Q: What is the starting design, and how does it sit on its target?

A: It is a nanobody against ethyl tert-butyl ether degradation protein EthD, from Spongiibacteraceae. The structures are modeled, so every binding effect is a prediction too.

Target: MIKVSLMYPYSPDGKFDHEYYKNRHLPLIQEKMGRSCLKYTIDRGVCGDAPNTNPLYIACCHIYSDSIESFYAGFGPRRREIIADVIHYTNISPQMQISDVV

Starting nanobody, numbered sequentially along the chain: QVQLQESGGGSVQAGGSLKLSCAASGRTFGLDVFGWFRQAPGQDREFVATILIDGSTEYADSVKGRFTISRDNAKNTGYLQMNSLKPEDTAVYYCAALDVELFFSSKQTIYWGQGTQVTVSS

Here is the predicted structure of the unmutated complex.
């Protein structure tokens, strides 16, 4: 099982609509990817390594798939629709990492 | 680097029309989405309309039938035709654009303009 992490870096000028992300964007991803998205989680950044510090990421999501091949089989045909929706909730370009779940 | 410049804002009477333009510079192609958003004083920025490179469109319910989004891909320019304007349409209008192909790169792929004021008098 692999995990695709999308991480939106915190910045003072960054805008992020957490409600749209949770209630519209991630459900859209699940709908478009179908069975290739086994589950997802969403994080809202709170702080860094100490209280009262800015988080490294204002928001993250994690999309779980059986394999890298399964993820791209679900995401690839739908990528333009999914990515085009980003403009509705943020001005931040995310960072992406694919990891094994061990 | 892509930069967006809005134009066509101004003051009109209720029932009037304005056409906004958003010129993208610094790239000759590749912008998959043009969008318009607006922000009234004391309000959050709200969605108005989007148009994809294939011409498909989406509108907020509050502007359907009155506003028309379009684009000229050869000029890398998006447009918003605003008809039957109401005082409630008074806001700063922001253009946005997105490059889907570079979205997961280390490059900036989401761009915003500085805004253009639209004022509709009763």
């Amino acid at each position: 099982m692999i995990k695709v992490s999308l991480m939106y870096p915190y910045s003072p000028d960054g805008k992020f609509d957490h409600e749209y992300y949770k209630n519209r964007h991630l459900p859209l991803i699940q709908e478009k990817m179908g069975r290739s998205c086994l589950k997802y989680t969403i994080d809202r950044g709170v702080c860094g390594d100490a209280p009262n510090t800015n988080p490294l990421y204002i928001a993250c999501c994690h999309i779980y798939s059986d394999s890298i091949e399964s993820f791209y089989a679900g995401f690839g045909p739908r990528r333009r629709e999914i990515i085009a929706d980003v403009i509705h909730y943020t001005n931040i370009s995310p960072q992406m990492q694919i990891s094994d779940v061990v | 680097q892509v930069q967006l410049q809005e134009s066509g804002g101004g003051s009109v009477q209720a029932g009037g029309s304005l056409k906004l333009s958003c010129a993208a510079s610094g790239r000759t192609f590749g912008l998959d989405v043009f969008g318009w958003f607006r922000q009234a004083p004391g309000q959050d920025r709200e969605f108005v309309a989007t148009i994809l490179i294939d011409g498909s469109t989406e509108y907020a319910d509050s502007v359907k039938g009155r506003f028309t989004i379009s684009r000229d891909n050869a000029k890398n320019t998006g447009y918003l035709q605003m008809n039957s304007l109401k005082p409630e349409d008074t806001a700063v209008y922001y253009c946005a654009a997105l490059d889907v192909e570079l979205f997961f790169s280390s490059k900036q792929t989401i761009y915003w303009g500085q805004g253009t004021q639209v004022t509709v008098s009763s």

CDR3 makes most of the contacts, with L98, V100, F103 and F104 gathered around the target's helical I83. The binder's D32 and E101 form salt bridges with target arginines, while framework F37 and F47 lie against target H88.

Q: What does L52I+F104H do?

A: It ranks far lower, with no reliable pose. CDR2's L52 only grazes target A84, whereas F104 nestles among target L6, F75, I83 and M96. Histidine may suit those greasy neighbors poorly, though neither mutation is tested alone.

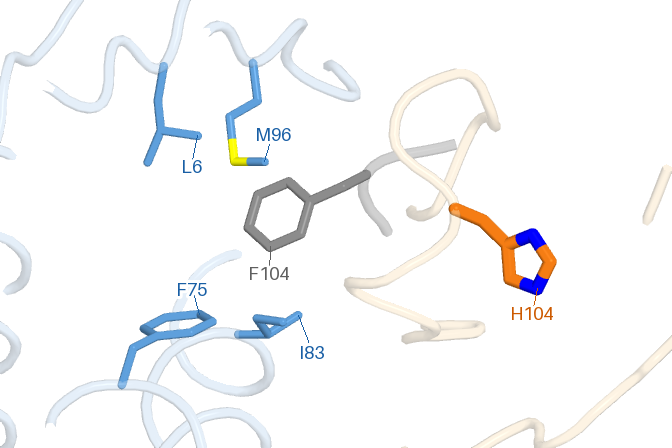
F104H overlaid on the earlier pose near target L6, F75, I83 and M96, with the old side chain gray, the new orange and the target blue. These views use one predicted model apiece and draw its polar contacts as dashes; the description keeps to bonds found in a majority of the models.

Q: And F103L+K107Y?

A: This is predicted to impair binding severely, leaving the pose uncertain. F103 rests against target I83, V86 and P94, while K107 merely brushes S93. Leucine is hydrophobic but may not cover what the ring does.

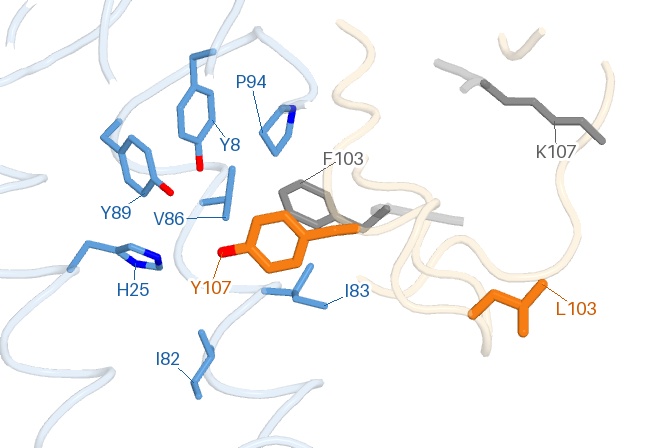
F103L+K107Y overlaid on the earlier pose, near target I83, V86 and P94.

Q: What about G35E+F103M?

A: The mutant ranks far lower and has no dependable placement. Flexible methionine may be a poor substitute for the ring, or glutamate may crowd CDR1 position 35, where glycine skims the target's hydrophobic I87.

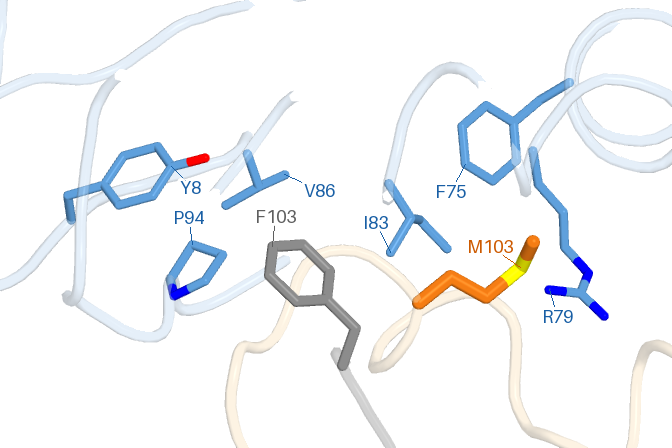
F103M among target Y8, I83, V86 and P94.

Q: How does E101W+F104L fare?

A: Its rank falls sharply, and no clear pose emerges. Tryptophan cannot replace E101's salt bridges to target R79 and R80, and leucine shrinks F104's hydrophobic side chain. Either could be responsible.

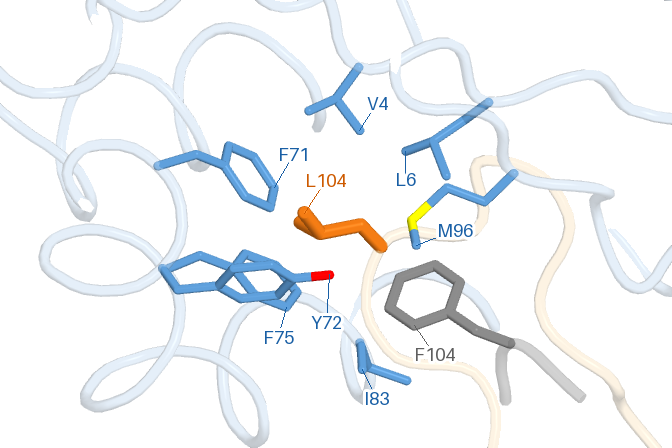
F104L overlaid on the earlier pose, near target L6, F75, I83 and M96.

Q: What happens with F103L+I110N?

A: It ranks lower, without a trustworthy pose. Besides removing the ring, it turns CDR3's I110, which leans on target N91, into a polar residue. Both mutations plausibly cost nonpolar contact.

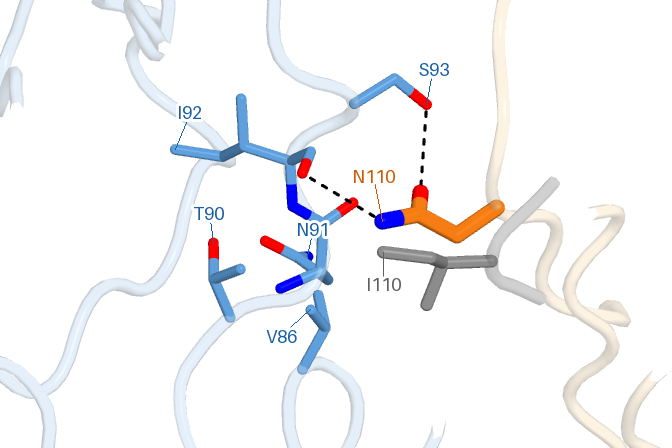
I110N near target T90, N91 and I92.

Q: And V100I+I110V?

A: The ranking is essentially unchanged, so the starting sequence remains the working design. Binder position 100 still meets target R80 and I83, and position 110 still meets N91. Adding or removing a methyl group seems tolerable here.

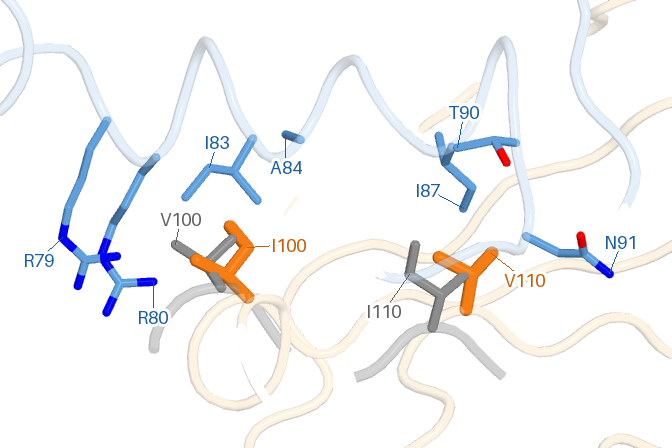
V100I+I110V beside target R80, I83 and N91.

Q: What does E101Y+I110Y do?

A: It is predicted to impair binding greatly, and the pose is unresolved. One tyrosine removes the charge facing target R79 and R80; the other may be too bulky beside N91.

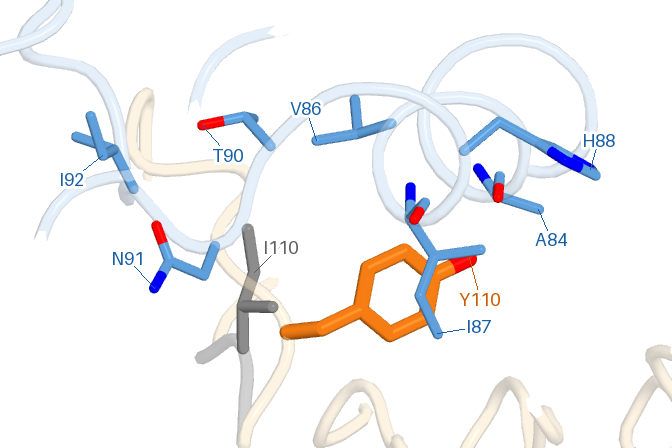
I110Y overlaid on the earlier pose, near target V86, T90 and N91.

Q: How about T50Y+I110R?

A: That ranks far lower, with no settled pose. CDR2's T50 lies at the fringe of target I87 and H88, where tyrosine might not fit. Arginine replaces a compact hydrophobic contact with target N91 by a long, charged side chain.

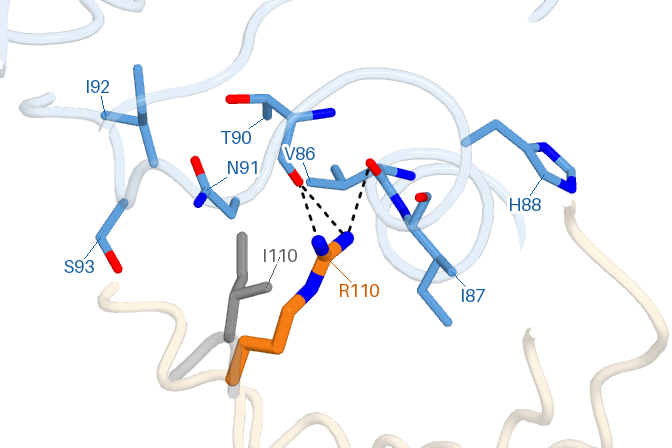
I110R near target T90, N91 and I92.

Q: And V100I+T109S?

A: This ranks higher and becomes the working design. I100 keeps target R80 and I83 and now reaches A84. S109 retains the backbone hydrogen bond to target S93 and adds another hydrogen bond to it. Either may help, although V100I brings no net gain when paired with I110V.

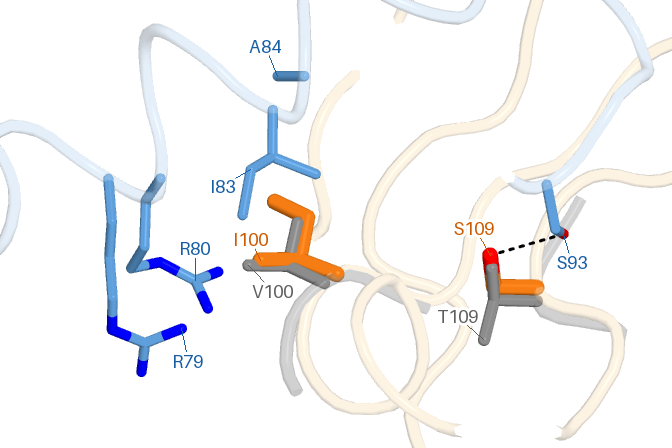
V100I+T109S with target R80, I83, A84 and S93.

Q: What comes of E101K+S109T?

A: The mutant ranks lower. K101 has no lasting target contact, whereas glutamate pairs with R79 and R80. The restored threonine bonds to target S93 just as serine does, so charge reversal is the likelier cause.

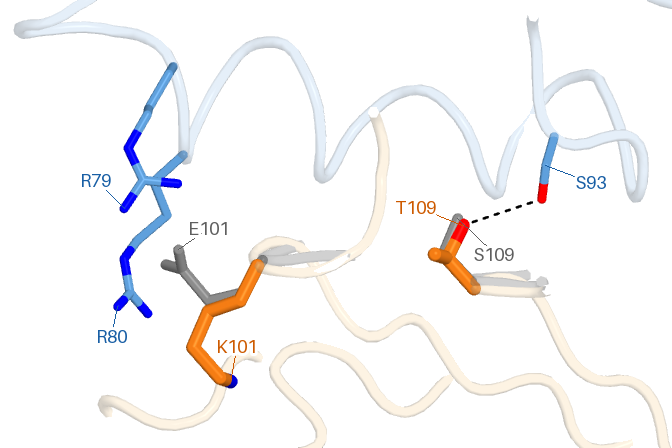
E101K+S109T with target R79, R80 and S93.

Q: What about L98Y+I100W?

A: It ranks far below the working design and cannot be placed reliably. The binder's L98 fits against target I83 and A84, with I100 alongside. Large aromatics probably crowd this helix face.

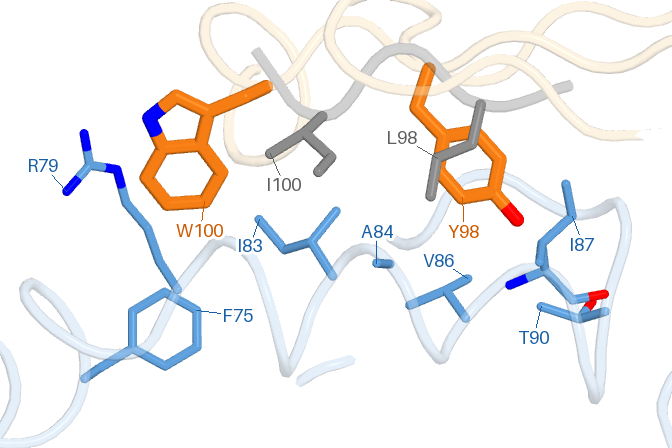
L98Y+I100W near target I83, A84 and I87.

Q: And D32Q+F103L?

A: Predicted binding suffers badly, and the pose is in doubt. Glutamine lacks the charge for D32's salt bridge to target R80. Every F103L mutant so far ranks lower, which casts suspicion on losing the ring without isolating it.

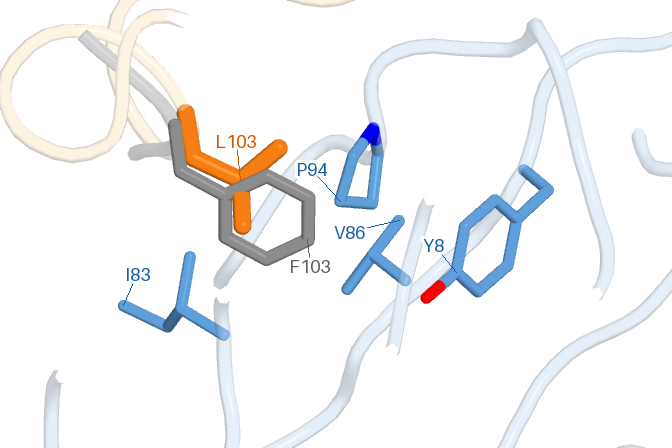
F103L among target Y8, I83, V86 and P94.

Q: What does F29S+G30P do?

A: It is predicted to improve binding, and both mutations join the working design. Neither CDR1 position holds a target contact before or after. Elsewhere, target I87 gains the binder's L98 and loses V33 and A96. Proline may stiffen the loop, but the contacts do not explain the gain.

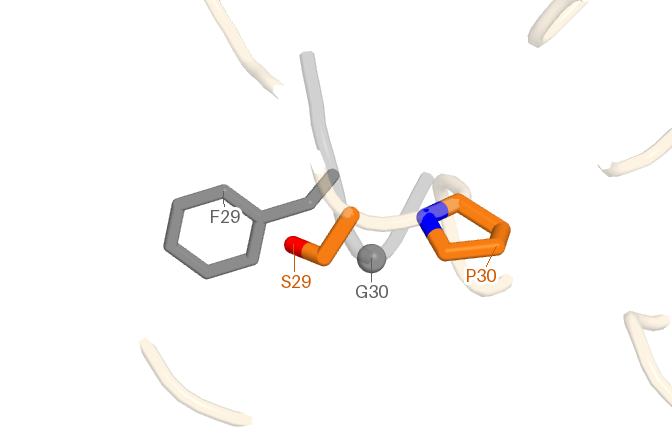
F29S+G30P, with no target residue near enough to draw.

Q: How does L98W+S109L fare?

A: It ranks much lower, with an indeterminate pose. Tryptophan may overfill L98's place against target I83, A84 and I87, and leucine has no hydroxyl to offer target S93.

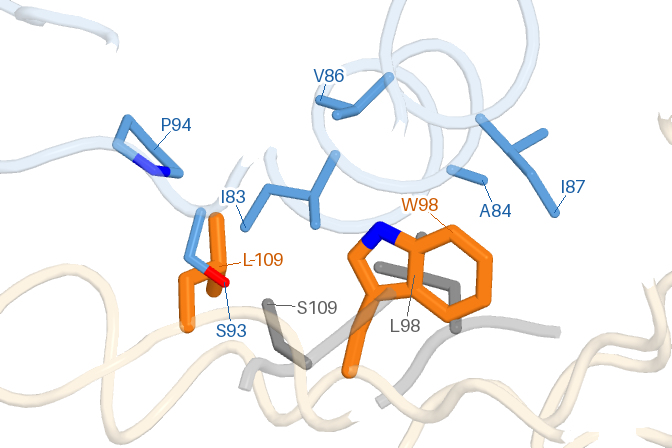
L98W+S109L near target I83, A84, I87 and S93.

Q: And L98V+F104E?

A: This ranks higher and is carried forward. V98 trades target I83, A84 and I87 for V86. E104 keeps I83, gives up L6, F75 and M96, and forms a salt bridge with R79.

Elsewhere, the binder's F103 reaches target L6, S106 meets Q95, and A96 regains I87, while the D32–R80 and E101–R79 salt bridges disappear. Glutamate may succeed by supplying a charge that histidine and leucine cannot, but the smaller V98 could also drive the rearrangement.

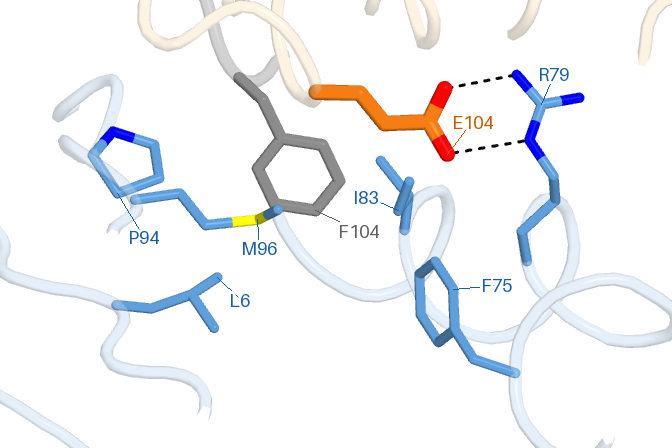
F104E near target F75, R79, I83 and M96.

Q: What about D32V+F103H?

A: Its rank drops steeply, and no convincing pose remains. The binder's D32 now only grazes target R80, whereas F103 touches L6, I83, V86 and P94. A polar ring in that hydrophobic patch is the more likely problem.

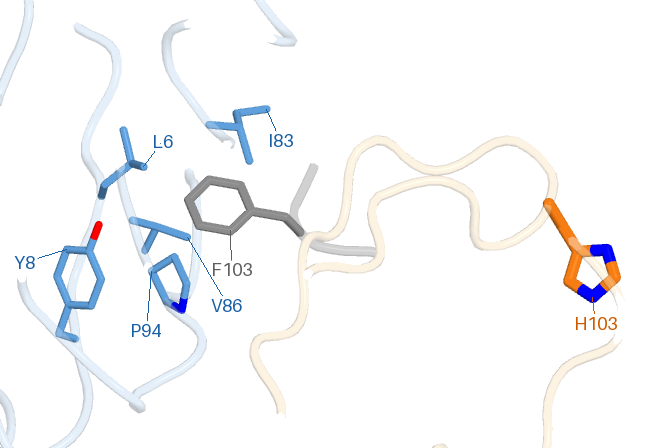
F103H overlaid on the earlier pose, near target L6, I83, V86 and P94.

Q: Which design is best overall?

A: The one carrying F29S+G30P+L98V+V100I+F104E+T109S, which ranks far higher than the start and has a confidently modeled interface.

Final nanobody: QVQLQESGGGSVQAGGSLKLSCAASGRTSPLDVFGWFRQAPGQDREFVATILIDGSTEYADSVKGRFTISRDNAKNTGYLQMNSLKPEDTAVYYCAAVDIELFESSKQSIYWGQGTQVTVSS

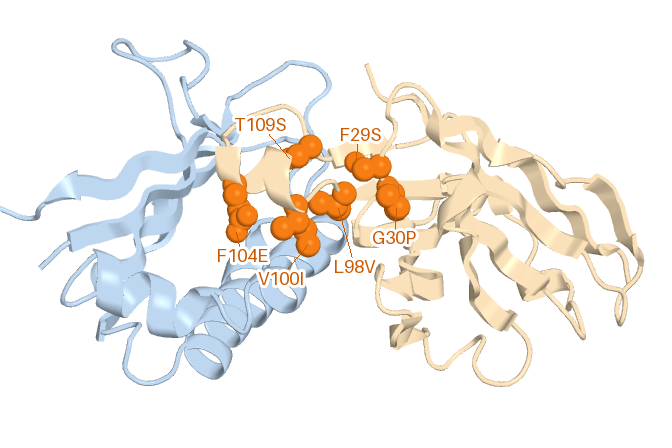
The final complex, with the target pale blue, the binder pale orange and the mutated side chains as orange spheres.

Q: What does this target want from a binder?

A: The predictions favor hydrophobic cover for target I83, V86 and I87, with an acidic partner for R79. On the binder, that means phenylalanine at 103, modest aliphatic side chains at 98, 100 and 110, and glutamate at 104, alongside V98. A small hydroxyl residue at 109 bonds to target S93, while framework F37, F47 and W112 cover I87, H88 and N91. Serine and proline at binder positions 29 and 30 are favored together, for unclear reasons.

The predictions disfavor replacing F103, putting large aromatics at 98 or 100, reversing the charge at 101, and making 110 polar or bulky. Because the mutations come in pairs, each of these preferences is an inference.